# Design review: a nanobody against a DUF6894 protein

The target is a DUF6894 domain-containing protein from Rhizobiaceae.

Target sequence, possibly a single domain: MAKYFFDVINGEGPMRDDEGTDLPNADAVRAAVAKIAFDVAKDELEDQNGAVITVNVRDDSDFTVFSGHLLFSTEWRN

Starting nanobody (VHH), numbered sequentially along the chain: EVQLVESGGRLVRTGGSLRLSCAASGRTSSILLMGWFRQAPGKEREVVAAIIWINDSPWHADFVKGRFTISRDNAKNTVYLQMNSLKPEDTAVYYCAAIALVGRGYLKRYWGQGTQVTVSS

Computed backbone of the complex, before any changes:
């Protein structure tokens, strides 16, 4: 178990996680990043035709130790 | 919101076995992981075991390895703690916990009400 902080960067600007979450291992961190990114993207795609999401994970020492990125865009082709 | 209801706590003898259950309801699709904590009188709450929801990957604290096993039933949104070779020091209130995604990318921890486990000599 270790505490991790999940900062989200999207079109509305950065959102810092000040509370943190205890997770048992790296597999849980990866699963959390994925779940957060898709949820944020789902909210953005209600009003927009694309999403650019970054999730940065900090440890107890305030170092970024893991990151996830999700990009979704659509376009008509001429 | 996620609601958690534990069951199965009771009095057992040293060396005995017990299975705890925790049923999740509400926004269960948002669950990242579920687990068990315990709190003995005069002690701080400590994590016992956890399971990652998407792939059923279990984790156990060192003090219970080989004796306790966490598992889940995907169809029922239920987590189990199988407790074997029980010792008096396992006496505690056992709390089910979940970490779930709430709006705008936030993780939140939810607690059940607790179930008492008592291990007699």
């Amino acid at each position: 178990m270790a505490k991790y902080f999940f900062d989200v960067i999207n079109g509305e600007g950065p959102m810092r996680d000040d509370e943190g979450t205890d997770l048992p291992n790296a597999d849980a961190v990866r699963a959390a990043v994925a779940k957060i990114a898709f949820d944020v993207a789902k909210d953005e795609l209600e009003d927009q035709n694309g999403a650019v999401i970054t999730v940065n994970v900090r440890d107890d020492s305030d170092f970024t130790v893991f990151s996830g990125h999700l990009l979704f865009s659509t376009e008509w082709r001429n | 919101e996620v609601q958690l209801v534990e069951s199965g706590g009771r009095l057992v003898r040293t060396g005995g076995s017990l299975r705890l259950s925790c049923a999740a309801s509400g926004r269960t699709s948002s669950i990242l992981l579920m687990g068990w904590f315990r709190q003995a009188p005069g002690k701080e709450r400590e994590v016992v075991a956890a399971i990652i929801w998407i792939n059923d990957s279990p984790w156990h604290a060192d003090f219970v390895k080989g004796r306790f096993t966490i598992s889940r039933d995907n169809a029922k949104n239920t987590v189990y703690l199988q407790m074997n070779s029980l010792k008096p020091e396992d006496t505690a209130v056992y709390y089910c916990a979940a970490i779930a995604l709430v709006g705008r990318g936030y993780l939140k921890r939810y607690w059940g009400q607790g179930t008492q486990v008592t291990v007699s000599s």

All structures and effects on binding described here are computed, not measured.

## CDR3 and CDR2 side chains at the interface

Predicted affinity following L107Y turns out far lower. In the parent, here the starting design, L107 of CDR3 rests against the target's strand residues F6 and T21 and its helix residue I36. With tyrosine, the binder has no reliably predicted position on the target. A large ring with a polar hydroxyl probably fits poorly where strands and helix meet.

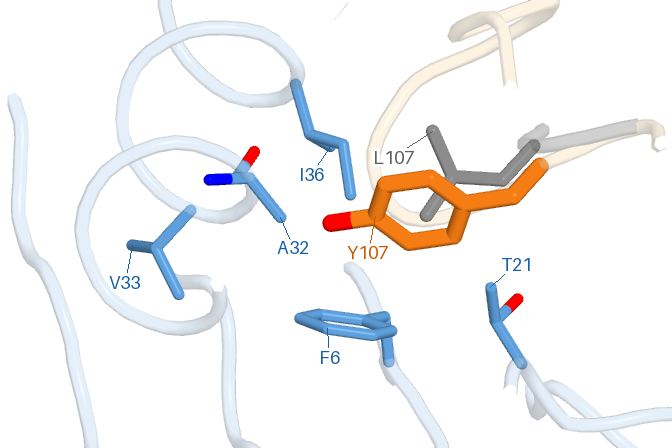
L107Y laid onto the parent's pose near target F6, T21 and I36, with the old side chain gray, the new one orange and target residues blue. These views use one predicted model apiece and draw its polar contacts as dashes; the description keeps to bonds found in a majority of the models.

Carrying I52P, the nanobody is predicted to be a much weaker binder than the parent. I52 in CDR2 lies against D27 and A28 of the target helix, and the candidate cannot be placed with confidence. Proline removes that branched side chain and restricts the backbone, and either effect could be responsible.

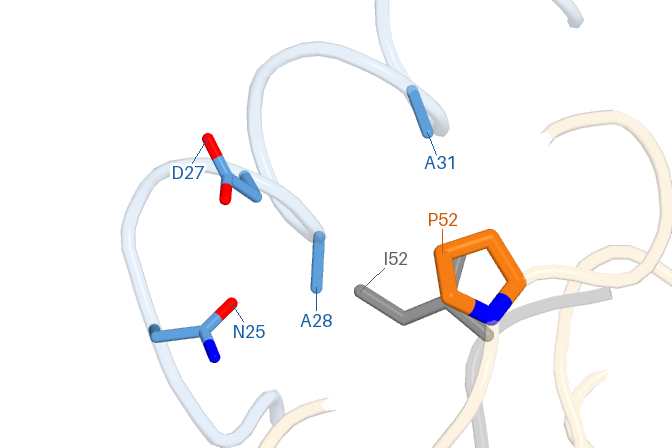
I52P beside target D27, A28 and A31.

## The CDR3 glycines

If G105M is engineered into this binder, the target is expected to find it a far looser partner. G105 only grazes target I36, D39 and V40. Methionine might seem able to extend those contacts, but no dependable complex emerges, which suggests that the loop needs glycine's small size or backbone freedom.

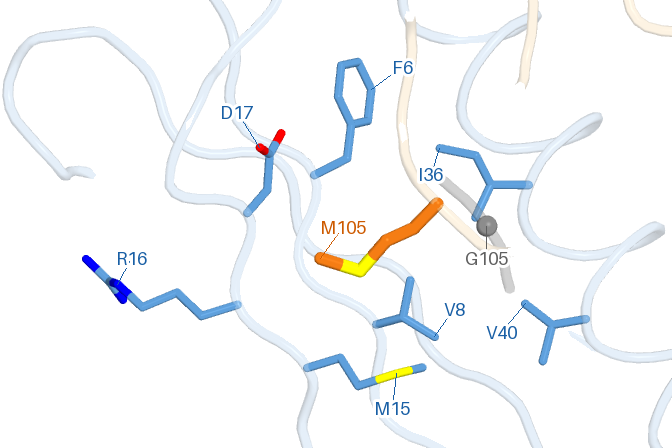
G105M among target F6, V8, M15, I36 and V40.

Checked in silico, G103P looks like a downgrade, though a milder one than the preceding changes. The binder's G103 makes only glancing contact with target D39, and the placement of the proline candidate is uncertain. With so little contact to lose, the cost more likely comes from constraining the loop.

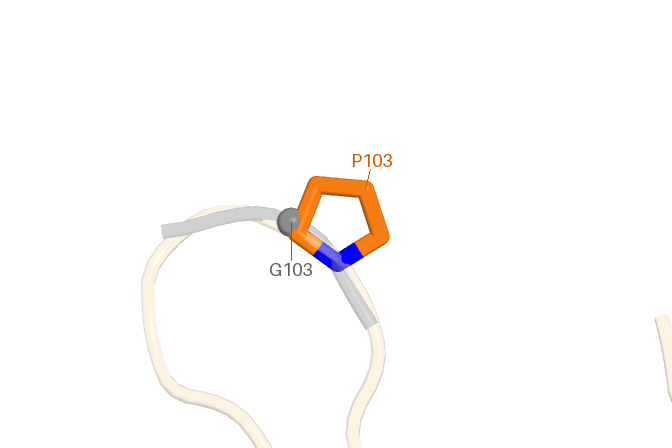
G103P, with no target residue close enough to be drawn.

## CDR1 and CDR3 along the target helix

Provided L32N is present, the binder's modelled hold on the target loosens sharply. L32 in CDR1 covers target A31, A32 and K35, where alanine methyl groups and the lysine's hydrocarbon stem offer a nonpolar surface. The candidate finds no convincing pose, plausibly because asparagine's amide gives up water there for little in return.

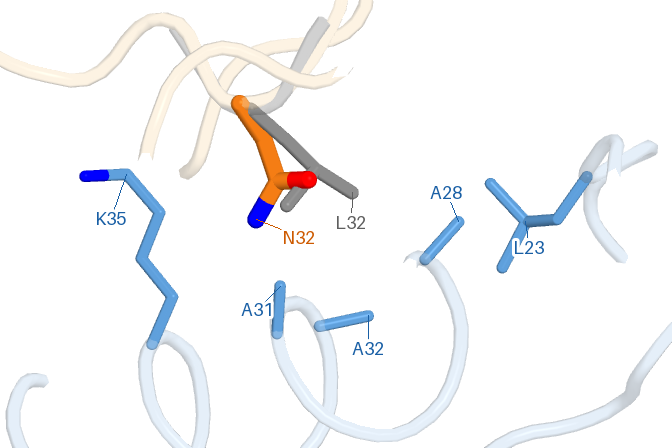
L32N laid onto the parent's pose near target A31, A32 and K35.

With L101N in place, predicted binding is much weaker than for the parent. L101 in CDR3 sits farther along the helix, against target K35, I36 and D39. Although charged residues border the site, the polar replacement yields no trustworthy complex. Nonpolar contact around target I36 appears to matter more.

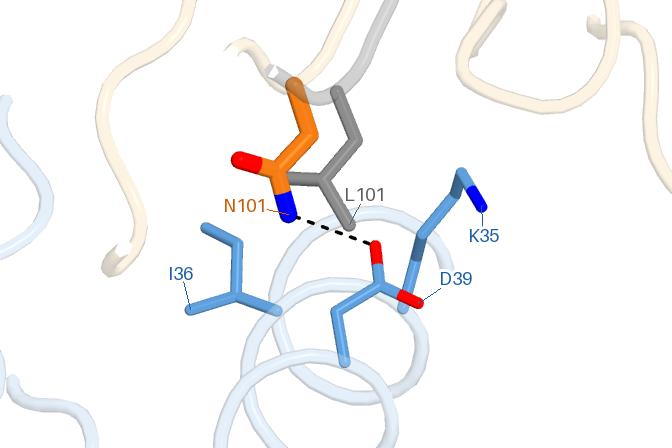
L101N facing target K35, I36 and D39.

Computed affinity following L101R also turns out far lower. Arginine could in principle pair with target D39, but no reliable pose supports that pairing. It also brings bulk and positive charge near target K35 and gives up leucine's fit against I36, which may outweigh any attraction.

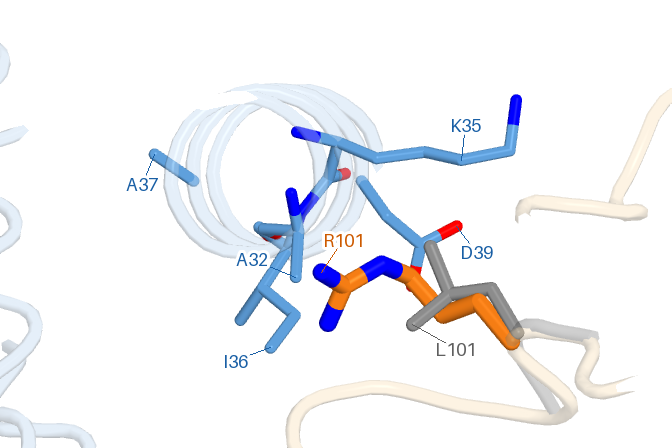
L101R laid onto the parent's pose near target K35, I36 and D39.

Carrying L107A, the nanobody is modelled as a far weaker binder than the parent. A methyl group is probably too short to replace leucine against target F6, T21 and I36, and the bound arrangement becomes uncertain. Together with the tyrosine result, this points to a site suited to a medium-sized aliphatic side chain.

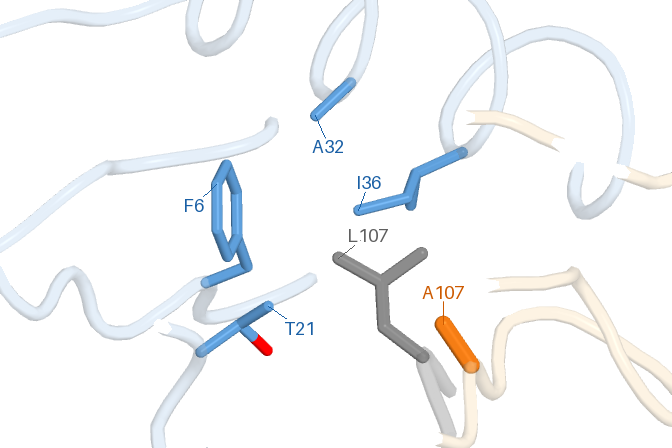
L107A laid onto the parent's pose near target F6, T21 and I36.

If L101I is built into the binder, the target is predicted to find it a tighter partner. Isoleucine keeps leucine's contacts with target K35, I36 and D39, and the backbone of binder R104 gains a hydrogen bond to D39. Unlike asparagine and arginine, it preserves both size and nonpolar character, and branching closer to the backbone may settle the loop more favorably. This candidate becomes the parent.

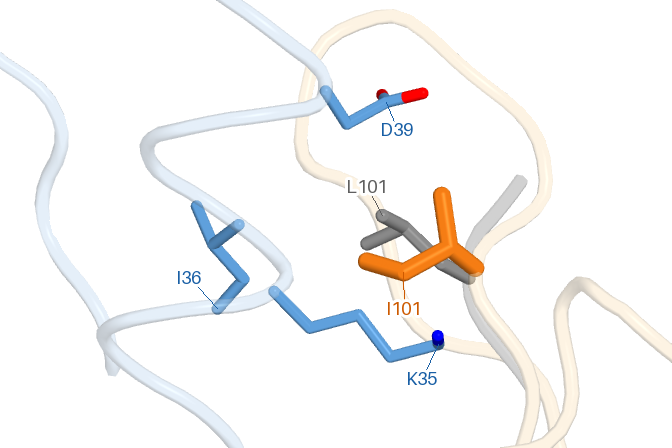
L101I against target K35, I36 and D39.

## The middle and flanks of CDR3

Checked in silico against the new parent, R109H looks like a severe downgrade. The binder's R109 only brushes D22 on a target strand, yet with histidine no pose is well supported. The shorter, mostly neutral side chain may lose an attraction to the aspartate, although such a light contact hardly explains the size of the drop.

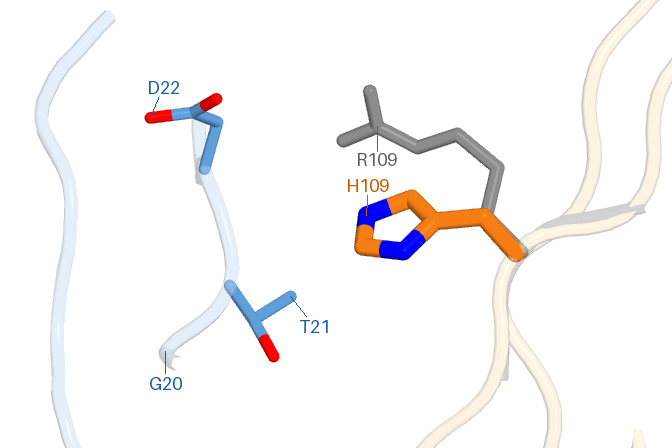
R109H near target G20, T21 and D22.

Provided R104S is present, the binder's hold is expected to loosen greatly. In the parent, R104 bonds to target D39 through its backbone, which serine could also do, but the candidate has no settled placement. Arginine forms a salt bridge with target E12 in the starting design, so its charge may help near this acidic surface even without a steady partner.

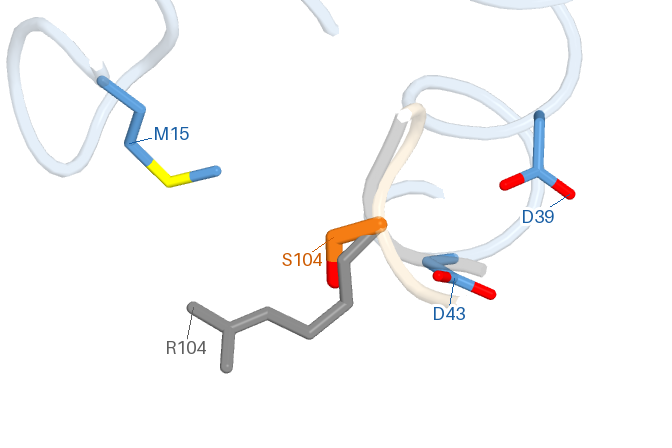
R104S near target M15, D39 and D43.

With I99S in place, computed binding is far weaker than for the parent. I99, early in CDR3, leans on the target's strand residue T21, and no credible complex is found with serine. The small polar side chain probably leaves the threonine uncovered and may give the loop less support.

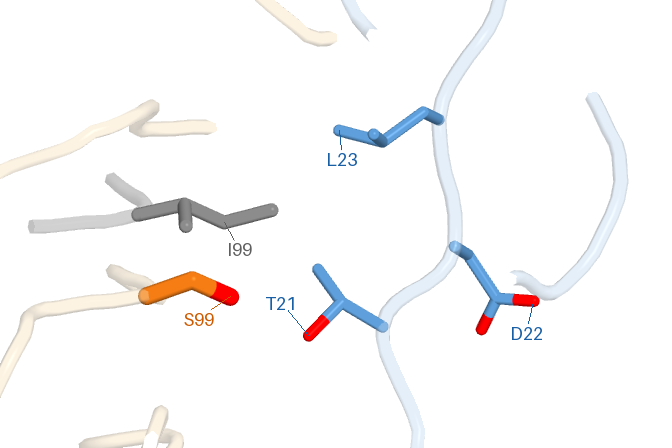
I99S beside target T21, D22 and L23.

Predicted affinity following K108Y turns out much lower. The binder's K108 has no lasting contact with the target, and the tyrosine candidate cannot be positioned reliably, so contacts do not explain the result. An effect on the shape or charge of CDR3 is possible.

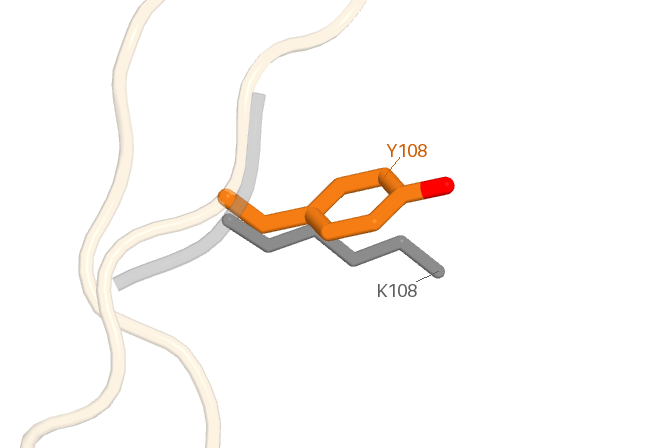
K108Y, with no target residue near enough to show.

Carrying G105F, the nanobody is expected to be a much weaker binder than the parent. In this parent, the backbone of G105 forms a hydrogen bond to target D39, while phenylalanine leaves the binding mode unresolved. As with methionine, a bulky side chain probably disturbs the loop's close approach to the helix.

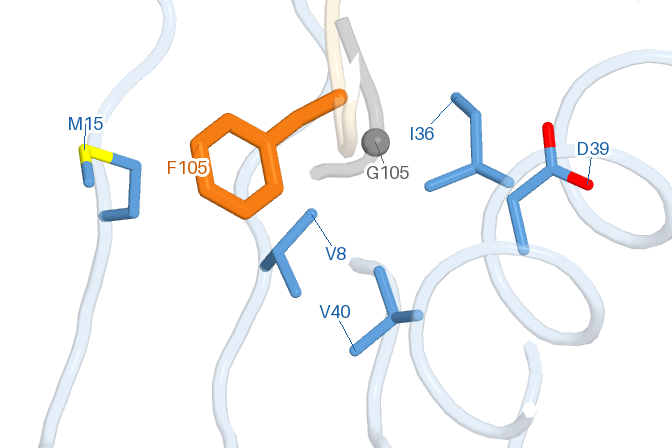
G105F among target M15, I36, D39 and V40.

## CDR2 and CDR1 around the contact patch

If I54E is engineered into the binder, the target is predicted to find it a tighter partner. I54 in CDR2 has no persistent target contact, whereas glutamate forms a salt bridge with R30 on the target helix. Binder R109 also gains a hydrogen bond to the backbone of target D22. The benefit plausibly comes from replacing an unengaged nonpolar group with a complementary charge. The parent now carries L101I+I54E.

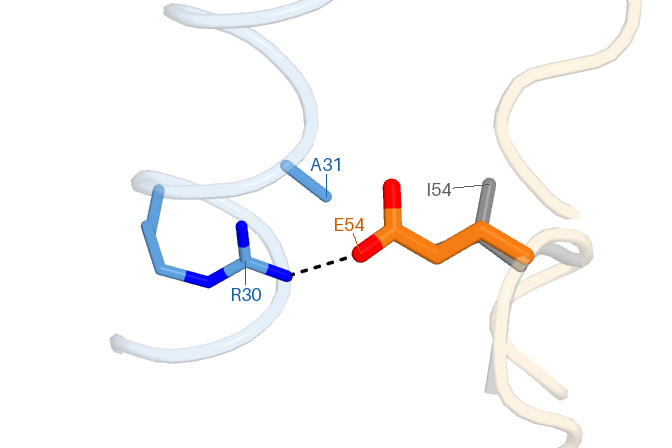
I54E near target R30 and A31.

Checked in silico, M34V looks like an upgrade. Neither methionine nor valine at this CDR1 position keeps steady contact with the target. Elsewhere, the backbone of binder R104 gains a hydrogen bond to target D43, while binder R109 loses its bond to target D22. The effect seems indirect, perhaps from repacking beneath the loops, and the contacts do not establish its cause. The change is kept.

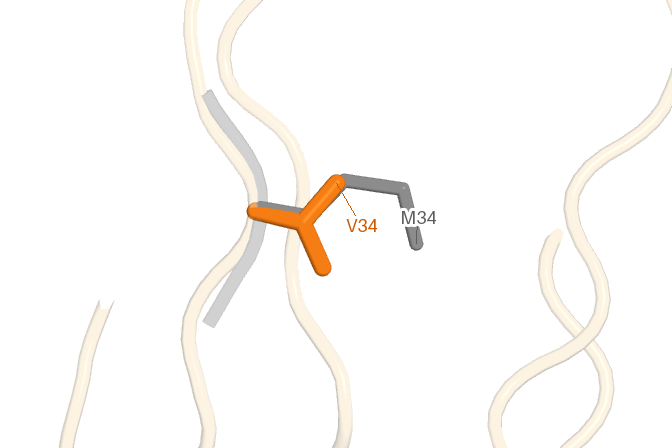
M34V, with no target residue within drawing range.

## The whole interface

The best design carries M34V+I54E+L101I. It is predicted to bind far better than the starting design, although confidence in its modelled interface is only moderate.

Final sequence: EVQLVESGGRLVRTGGSLRLSCAASGRTSSILLVGWFRQAPGKEREVVAAIIWENDSPWHADFVKGRFTISRDNAKNTVYLQMNSLKPEDTAVYYCAAIAIVGRGYLKRYWGQGTQVTVSS

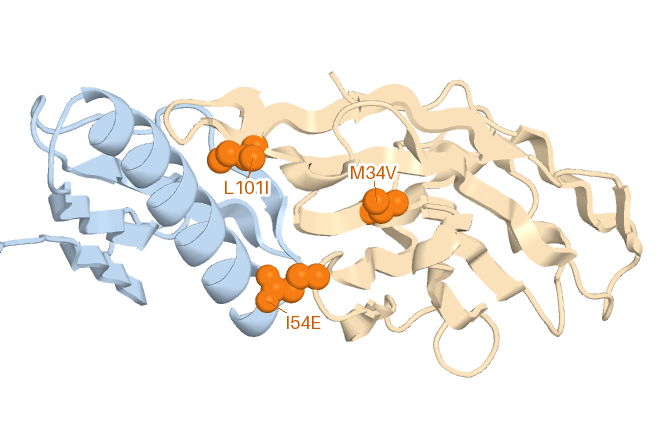
The final complex, with the target pale blue, the binder pale orange and the side chains changed by M34V+I54E+L101I as orange spheres.

The predictions favor a binder that covers the target's helix and neighboring strands with medium-sized aliphatic side chains. Binder L32 meets target A31, A32 and K35, binder I52 meets D27 and A28, and binder I101 meets K35, I36 and D39. On the strand side, binder I99 covers T21, and binder L107 spans F6, T21 and I36. Binder S29, V47, S57 and W59 also contact the target, but no candidate tests them.

Near target D39 and D43, the predictions favor backbone hydrogen bonds from CDR3, with the binder's G103, R104 and G105 preserved. They also favor valine at binder position 34 and glutamate at 54, though the salt bridge to target R30 is not among the final design's steady contacts.

They disfavor polar replacements at binder positions 32, 99 and 101, alanine or tyrosine at 107, proline at 52 or 103, and bulk at 105. Each tested removal of a positive charge from CDR3, at R104, K108 or R109, is also predicted to be costly, so a side chain with little direct contact is not necessarily free to change.